Designing a minibinder against NapF

The target is the ferredoxin-type protein NapF from Paracoccaceae, and the sequence used here may be a single domain of it. Its site is a short stretch of strand running into a largely nonpolar loop, with a helix and another loop alongside.

Target sequence: MTRRSLAACTSCGACAEACPETILEIAANGVALKPEVGECTFCGACADACPENVFADNWTMAHVMRISDDCLAKAGIACMTCRDVCPESAISMRPRIGVPFLPELDTGRCTGCAACSAACPAEAIHPVEKEPENV

The starting design is a minibinder of 63 residues: SDWQELDAELSNGDKVFVAVFKDDGKVYASIQHGDDFETVEVTEDKKVKFKDHEIVIEYNLPP

Co-folded model of the target and the binder:
Amino acid sequence: MTRRSLAACTSCGACAEACPETILEIAANGVALKPEVGECTFCGACADACPENVFADNWTMAHVMRISDDCLAKAGIACMTCRDVCPESAISMRPRIGVPFLPELDTGRCTGCAACSAACPAEAIHPVEKEPENV
Amino acid sequence: SDWQELDAELSNGDKVFVAVFKDDGKVYASIQHGDDFETVEVTEDKKVKFKDHEIVIEYNLPP
């Protein structure tokens, strides 16, 4: 989901109906992302369906993903699923002496597609907005 | 990054994930194969022993 302006959202639901991954919902403030459900494939169906200027012409999300402390690797359990699924290779695995690798997410490479969140067994990966909602 | 991630193979052809890094002037390799995890020091010949296998580690870390 590439977002230009949430203030333009009329809560019509056309984008949510159009999304083949069903990762969009209409919340109290307009359209919102459901990242744990699936990933954004950047197909553009939401932008095509929206009669307003809610979605950007570029294919860049308004958010990036963030790995929380619920991560299994942070608890000492070997896991690299998020690294394996990231299409941009934005997640690398920091080695440490004698303990499992730690995932590190590069926000500069991250597209916000949420593939890592959908695949995470601990549901530890969440979107973080780059910009606040319009007021 | 201060480390280099590598795909390597055991002598039986099994694939392993390796990360090579420096700590306190020494070069280490952290190796994961299935549920097994080990950190070993890498010698000058760029080889490490893991589970009776010898792994050649081709890395380029700055000194």

All structures here, and all judgments of whether a mutation helps, harms or preserves binding, are computed rather than measured.

On the target, Ser92, Met93 and Arg94 form the strand, and Pro95, Arg96, Ile97, Gly98, Val99, Pro100 and Phe101 form the loop. Ala78, Met80 and the helical Arg83 lie nearby. The starting binder meets this surface mainly with its first four strands. Each candidate is made from the best design so far, called the baseline, and compared with it.

The first candidate carries p.Val16Ala, p.Asp23His, p.Gln32Leu and p.Glu58Pro. Predicted affinity for the target: improved. On the binder's third strand, Gln32 touches target Phe101, whereas Leu32 also reaches Met80, a plausible setting for a nonpolar side chain. Binder His23 keeps the aspartate's contact with target Ile97, and positions 16 and 58 make no lasting contact. Elsewhere, binder Phe37 trades target Gly98 for Ala78, while binder Ala19 and Thr39 lose target Phe101 and Ile97, respectively. No single mutation can take the credit, and all four enter the baseline.

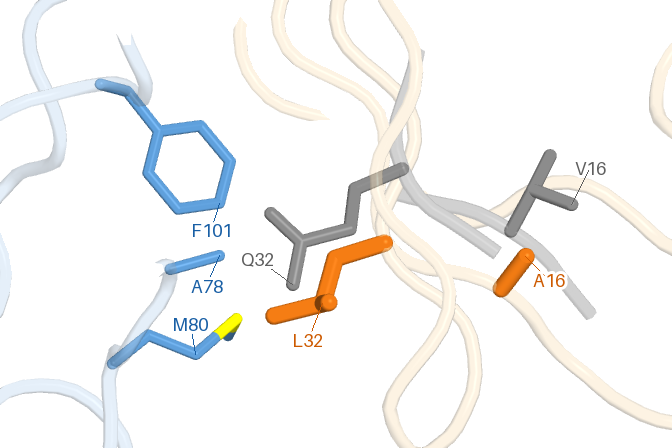
Binder mutations p.Gln32Leu and p.Val16Ala, with old side chains in gray, new ones in orange, and target Ala78, Met80 and Phe101 in blue. These views use one predicted model apiece and draw its polar contacts as dashes; the description keeps to bonds found in a majority of the models.

Consider p.Ile57Val. Relative to the baseline, predicted affinity is about the same. This binder loop position has no steady contact with the target in either form, so trimming a methyl group probably goes unfelt. The baseline keeps Ile57.

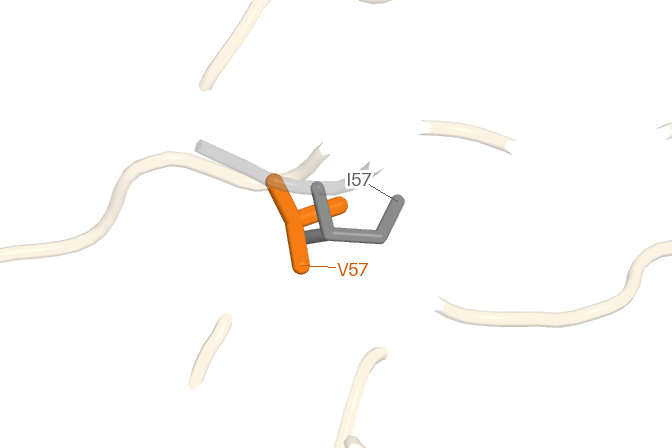
Binder mutation p.Ile57Val, with no target residue near enough to draw.

The mutant combining p.Glu5Thr, p.Phe21Glu, p.Leu32Gln and p.Phe37Leu is expected to bind far less avidly than the baseline. It cannot be placed reliably on the target, so only the old contacts offer clues. Binder Glu5 forms a salt bridge with target Arg83, binder Phe21 lies against target Pro95, Arg96 and Ile97, and binder Leu32 and Phe37 both meet target Phe101. Removing a charge pair along with so much nonpolar surface may be too much, and the candidate is dropped.

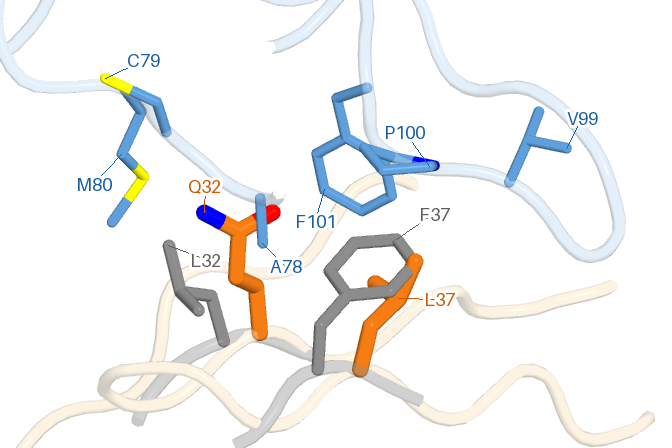
Binder mutations p.Phe37Leu and p.Leu32Gln, with target Ala78 to Met80 and Val99 to Phe101.

The binder bearing p.Phe21Asn and p.Leu32Ile is predicted to stick far worse than the baseline. Again no trustworthy complex emerges. On the binder's second strand, a small polar asparagine is probably a poor substitute for the ring covering target Pro95 to Ile97. Isoleucine, branched nearer the backbone than leucine, may also fit differently against target Met80 and Phe101. Neither is kept.

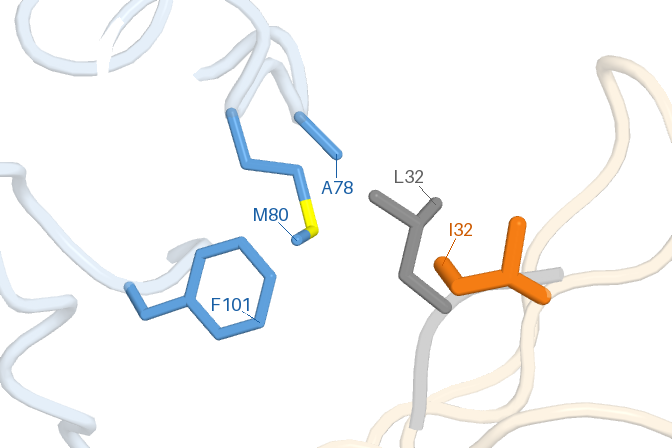
Binder mutation p.Leu32Ile, laid onto the earlier design's pose, with target Ala78, Met80 and Phe101.

Next comes p.Phe37Leu alone. Predicted affinity: worsened. From the binder's fourth strand, Phe37 spans target Ala78, Val99, Pro100 and Phe101, and leucine retains all but Ala78. Binder Ala19 regains target Phe101, and binder Thr39 regains target Ile97 and hydrogen bonds to the Gly98 backbone, but these gains do not compensate. The broad ring seems to suit this patch better, and it stays.

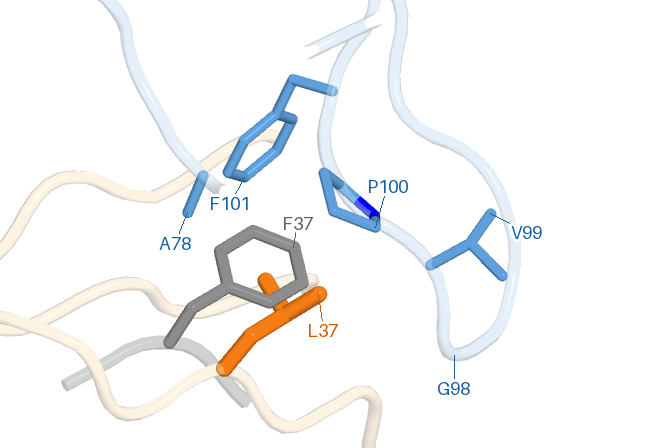
Binder mutation p.Phe37Leu, with target Ala78 and Gly98 to Phe101.

Consider p.His23Asp with p.Leu32Gln, which restore two starting residues. Relative to the baseline, computed affinity is lowered. Binder Asp23 still touches target Ile97, and binder Gln32 still touches target Met80 and Phe101, while the packing of binder Ala19, Phe37 and Thr39 reverts to its starting pattern. The likely cost is putting more polar groups against nonpolar partners. At least one of His23 and Leu32 appears useful to the binder, and both remain.

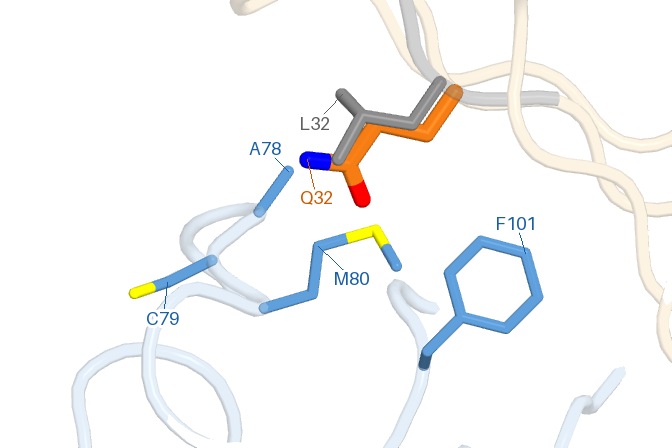
Binder mutation p.Leu32Gln, with target Ala78, Cys79, Met80 and Phe101.

The p.Tyr28Phe mutant is expected to bind much as the baseline does. Either ring, on the binder's third strand, rests against target Ile97, which suggests that the hydroxyl adds little. The baseline retains tyrosine.

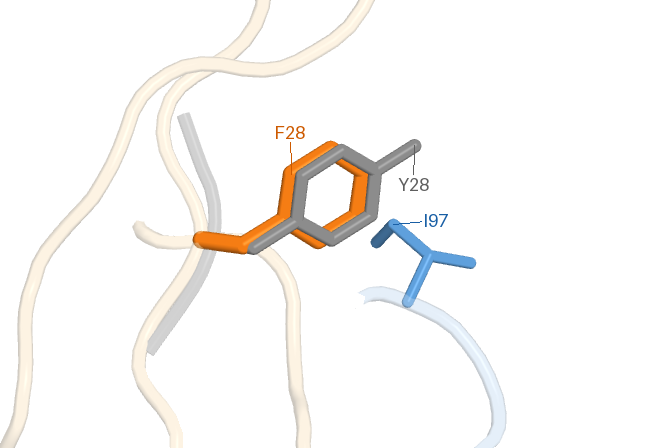
Binder mutation p.Tyr28Phe beside target Ile97.

The binder bearing p.Trp3Phe, p.Ala19Leu, p.Tyr28Arg and p.Phe37Tyr is modelled as sticking worse than the baseline. Binder Trp3, in a loop, lies along target Met93 to Pro95 and hydrogen bonds to the Met93 backbone. Phenylalanine, smaller and lacking the ring NH, loses Met93 altogether. Binder Arg28 only grazes target Ile97, and binder Phe21 loses target Arg96. In return, binder Leu19 touches more of the target, and binder Tyr37 exchanges packing on target Val99 for a hydrogen bond to the Phe101 backbone. The blame cannot be apportioned, and the set is discarded.

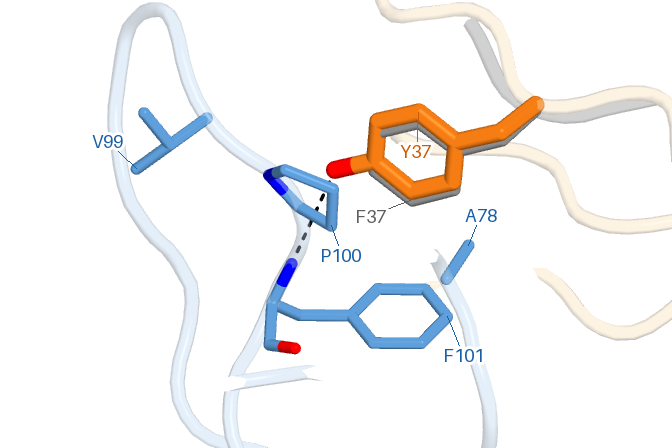
Binder mutation p.Phe37Tyr, with target Ala78, Val99, Pro100 and Phe101.

The next candidate carries p.Asp2Asn, p.Trp3Tyr, p.Glu5Leu and p.Phe21Tyr. Predicted affinity: greatly worsened. Its position on the target is too uncertain to read new contacts. Binder Asp2 has no steady partner to lose, but binder Trp3 and Glu5 both hydrogen bond to the backbone of target Met93, and leucine cannot form the salt bridge to target Arg83. Disturbing these is a plausible cause, as is adding a hydroxyl near target Pro95 to Ile97. The baseline stands.

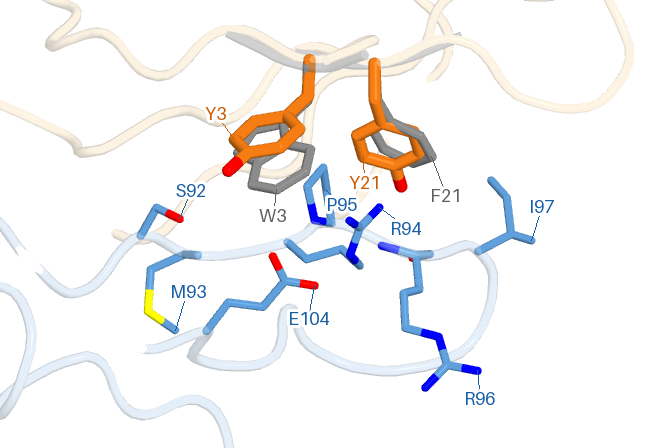
Binder mutations p.Trp3Tyr and p.Phe21Tyr, laid onto the earlier design's pose, with target Ser92 to Ile97 and Glu104.

Consider p.Ser30Asp. Relative to the baseline, predicted affinity is raised. Serine, on the binder's third strand, touches only target Phe101. Aspartate keeps that contact, adds Pro95 and hydrogen bonds to the Arg96 backbone. Binder Thr39 also gains hydrogen bonds to the backbone of target Arg96 and Gly98, and packs against Ile97. Even a loop rich in nonpolar side chains has a polar backbone, and satisfying it probably explains the gain. Asp30 joins the baseline.

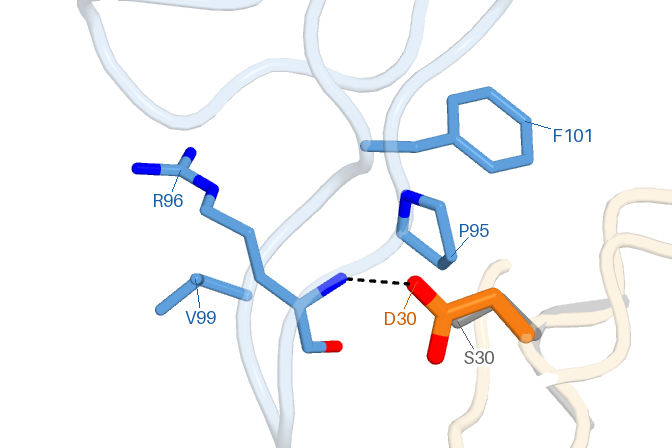
Binder mutation p.Ser30Asp, with target Pro95, Arg96, Val99 and Phe101.

The mutant with p.Ser1Leu and p.Phe17Glu is expected to bind far less avidly than the baseline. Binder position 1 makes no lasting contact either way. Binder Phe17, on the second strand, sits among target Met80, Arg83, Met93 and Phe101. Glutamate keeps Met80 and forms a salt bridge with Arg83, but loses Met93 and Phe101. A new charge pair apparently cannot replace a ring in this mostly hydrophobic cluster, and both mutations are dropped.

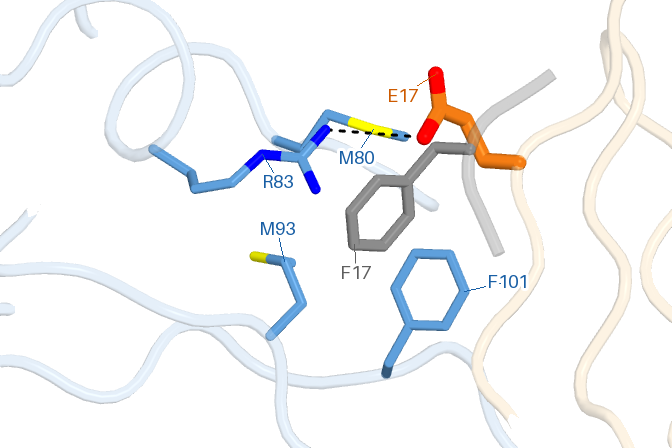
Binder mutation p.Phe17Glu, with target Met80, Arg83, Met93 and Phe101.

The binder bearing p.Phe37Val is predicted to stick worse than the baseline. Valine reaches target Pro100 and Phe101 but gives up Ala78 and Val99, and binder Leu32 loses target Ala78 too. As with leucine at this position, being nonpolar seems insufficient without the reach of the ring. The binder keeps Phe37.

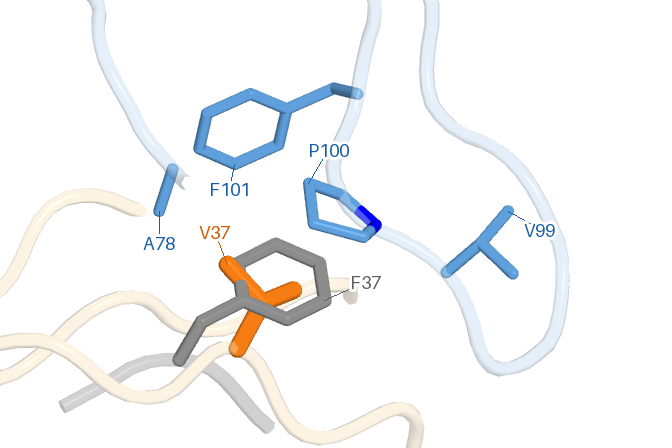
Binder mutation p.Phe37Val, with target Ala78, Val99, Pro100 and Phe101.

Next is p.Glu5Arg. Computed affinity: greatly worsened. Glu5, on the binder's first strand, pairs with target Arg83, touches Ser92 and hydrogen bonds to the Met93 backbone. The mutant yields no dependable bound structure. Reversing the charge presumably turns attraction to target Arg83 into repulsion, and here the loss traces to this position alone. Glutamate stays.

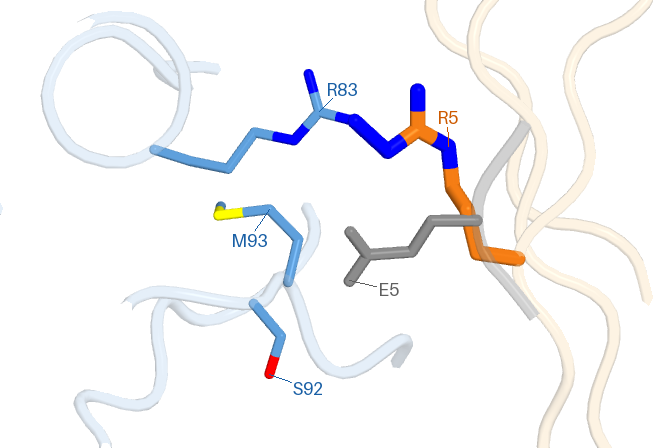
Binder mutation p.Glu5Arg, with target Arg83, Ser92 and Met93.

Consider p.Lys22Arg with p.Glu44Lys. Relative to the baseline, predicted affinity is raised. Binder position 22 lies on the second strand and position 44 in a loop, and neither steadily touches the target before or after. The binder's net charge becomes less negative, but the contacts do not explain the gain. Both mutations are carried forward.

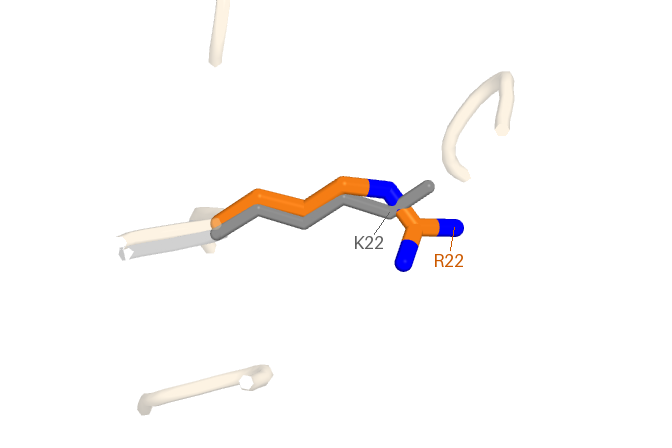
Binder mutation p.Lys22Arg, with no target residue within drawing distance.

The p.Phe17Met mutant is expected to bind less avidly than the baseline. Methionine meets the same target residues, Met80, Arg83, Met93 and Phe101, so the contacts alone give no explanation. A flat, rigid ring may fill the space better than a flexible chain. The binder retains Phe17.

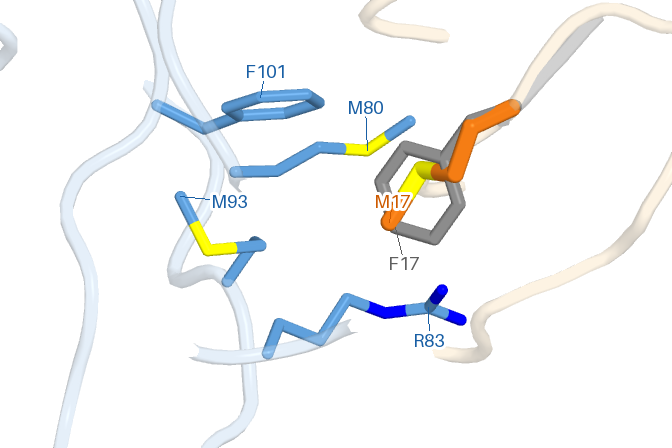
Binder mutation p.Phe17Met, with target Met80, Arg83, Met93 and Phe101.

The binder bearing p.Glu38Ala and p.Lys47Thr is predicted to stick about as well as the baseline. These positions, on its fourth and fifth strands, have no regular target partner in either form, so their charges seem to matter little. The baseline is unchanged.

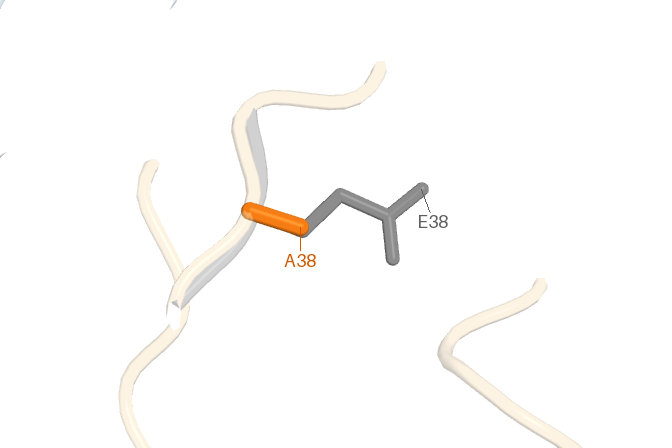
Binder mutation p.Glu38Ala, with no target residue close enough to show.

The next candidate carries p.Trp3Tyr and p.Glu5Val. Predicted affinity: greatly worsened. Binder Tyr3 still lies along target Met93 to Pro95, but hydrogen bonds to Ser92 and Glu104 instead of the Met93 backbone. Binder Val5 scarcely reaches target Arg83 and Met93, losing both the salt bridge and the backbone hydrogen bond. Binder Asp2 gains a salt bridge to target Arg94, while binder Phe37 loses target Ala78. Removing the glutamate is a likely cause, although the tyrosine may contribute. Neither mutation is kept.

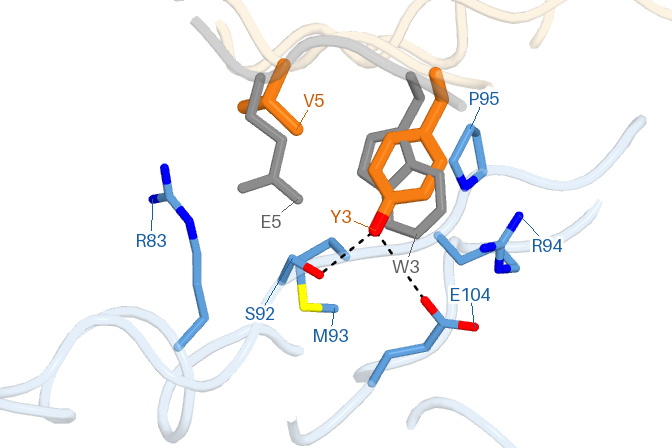
Binder mutations p.Trp3Tyr and p.Glu5Val, with target Arg83, Ser92 to Pro95 and Glu104.

Consider p.Ala19Leu alone. Relative to the baseline, computed affinity is sharply lowered. Alanine, on the binder's second strand, touches target Pro95, and leucine adds Met93 and Phe101. However, binder Glu5 loses target Ser92, and binder Phe21 loses target Arg96. The extra bulk may wedge the surfaces apart. The earlier candidate containing this leucine suffers less, so the penalty seems to depend on the surrounding residues. Alanine stays.

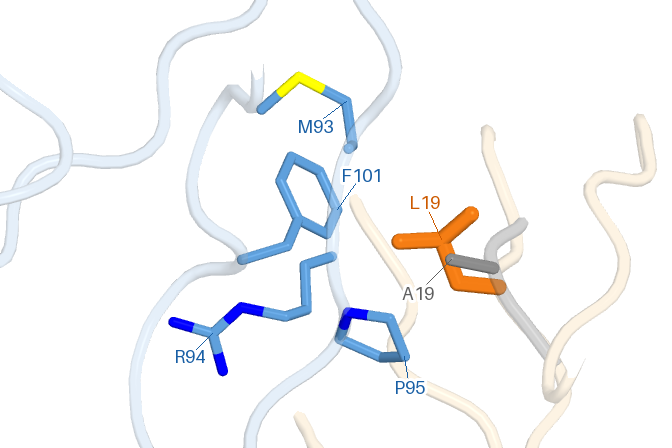
Binder mutation p.Ala19Leu, with target Met93, Arg94, Pro95 and Phe101.

The p.Ala8Ile mutant is expected to bind about as avidly as the baseline. Neither residue at this position on the binder's first strand holds a contact with the target, which probably explains why added bulk is tolerated. The mutation is not adopted.

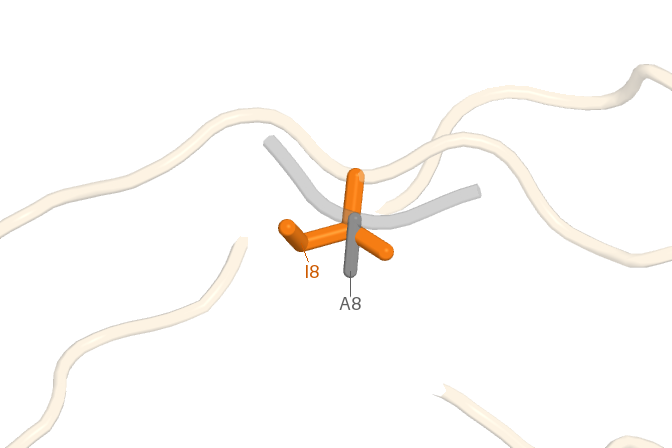
Binder mutation p.Ala8Ile, with no target residue near enough to draw.

The best design overall carries p.Val16Ala, p.Lys22Arg, p.Asp23His, p.Ser30Asp, p.Gln32Leu, p.Glu44Lys and p.Glu58Pro. It is predicted to bind far better than the starting design, and its interface is modelled with confidence.

Final sequence: SDWQELDAELSNGDKAFVAVFRHDGKVYADILHGDDFETVEVTKDKKVKFKDHEIVIPYNLPP

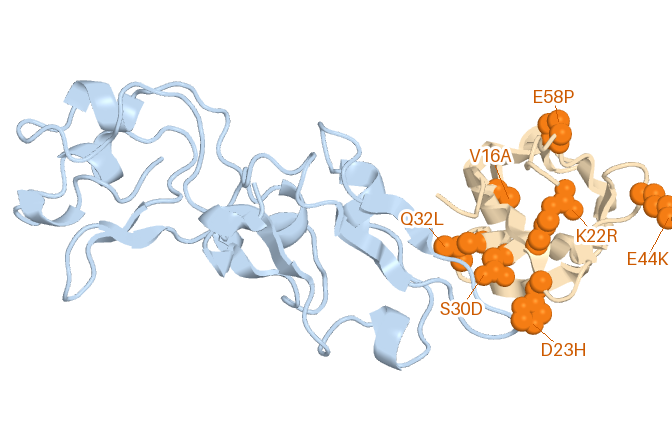
The whole final complex, with the target in pale blue, the binder in pale orange and side chains that differ from the start as orange spheres.

Against this target, the predictions favor a binder that combines hydrogen bonds to exposed backbone with closely fitted nonpolar packing. At the target's strand, they favor binder Glu5, which pairs with target Arg83 and bonds to the Met93 backbone. Binder Trp3 bonds there too, although its contribution is never tested alone. At the target's loop, they favor binder Asp30, which bonds to the backbone of target Arg96, accompanied by binder Thr39.

For packing, the predictions favor phenylalanine at binder position 17, among the target's methionines and Phe101, and at position 37, across target Ala78 and Val99 to Phe101. Binder Phe21 over target Pro95 to Ile97, and the binder pair His23 and Leu32, also look favorable, though only on evidence from combined mutations. Binder position 28 accepts tyrosine or phenylalanine, while position 19 does best left small. The changes to avoid in the binder are removing or reversing the charge at position 5, putting a charge at 17, replacing the rings at 17 and 37 with smaller side chains, and crowding position 19, even when doing so adds contacts.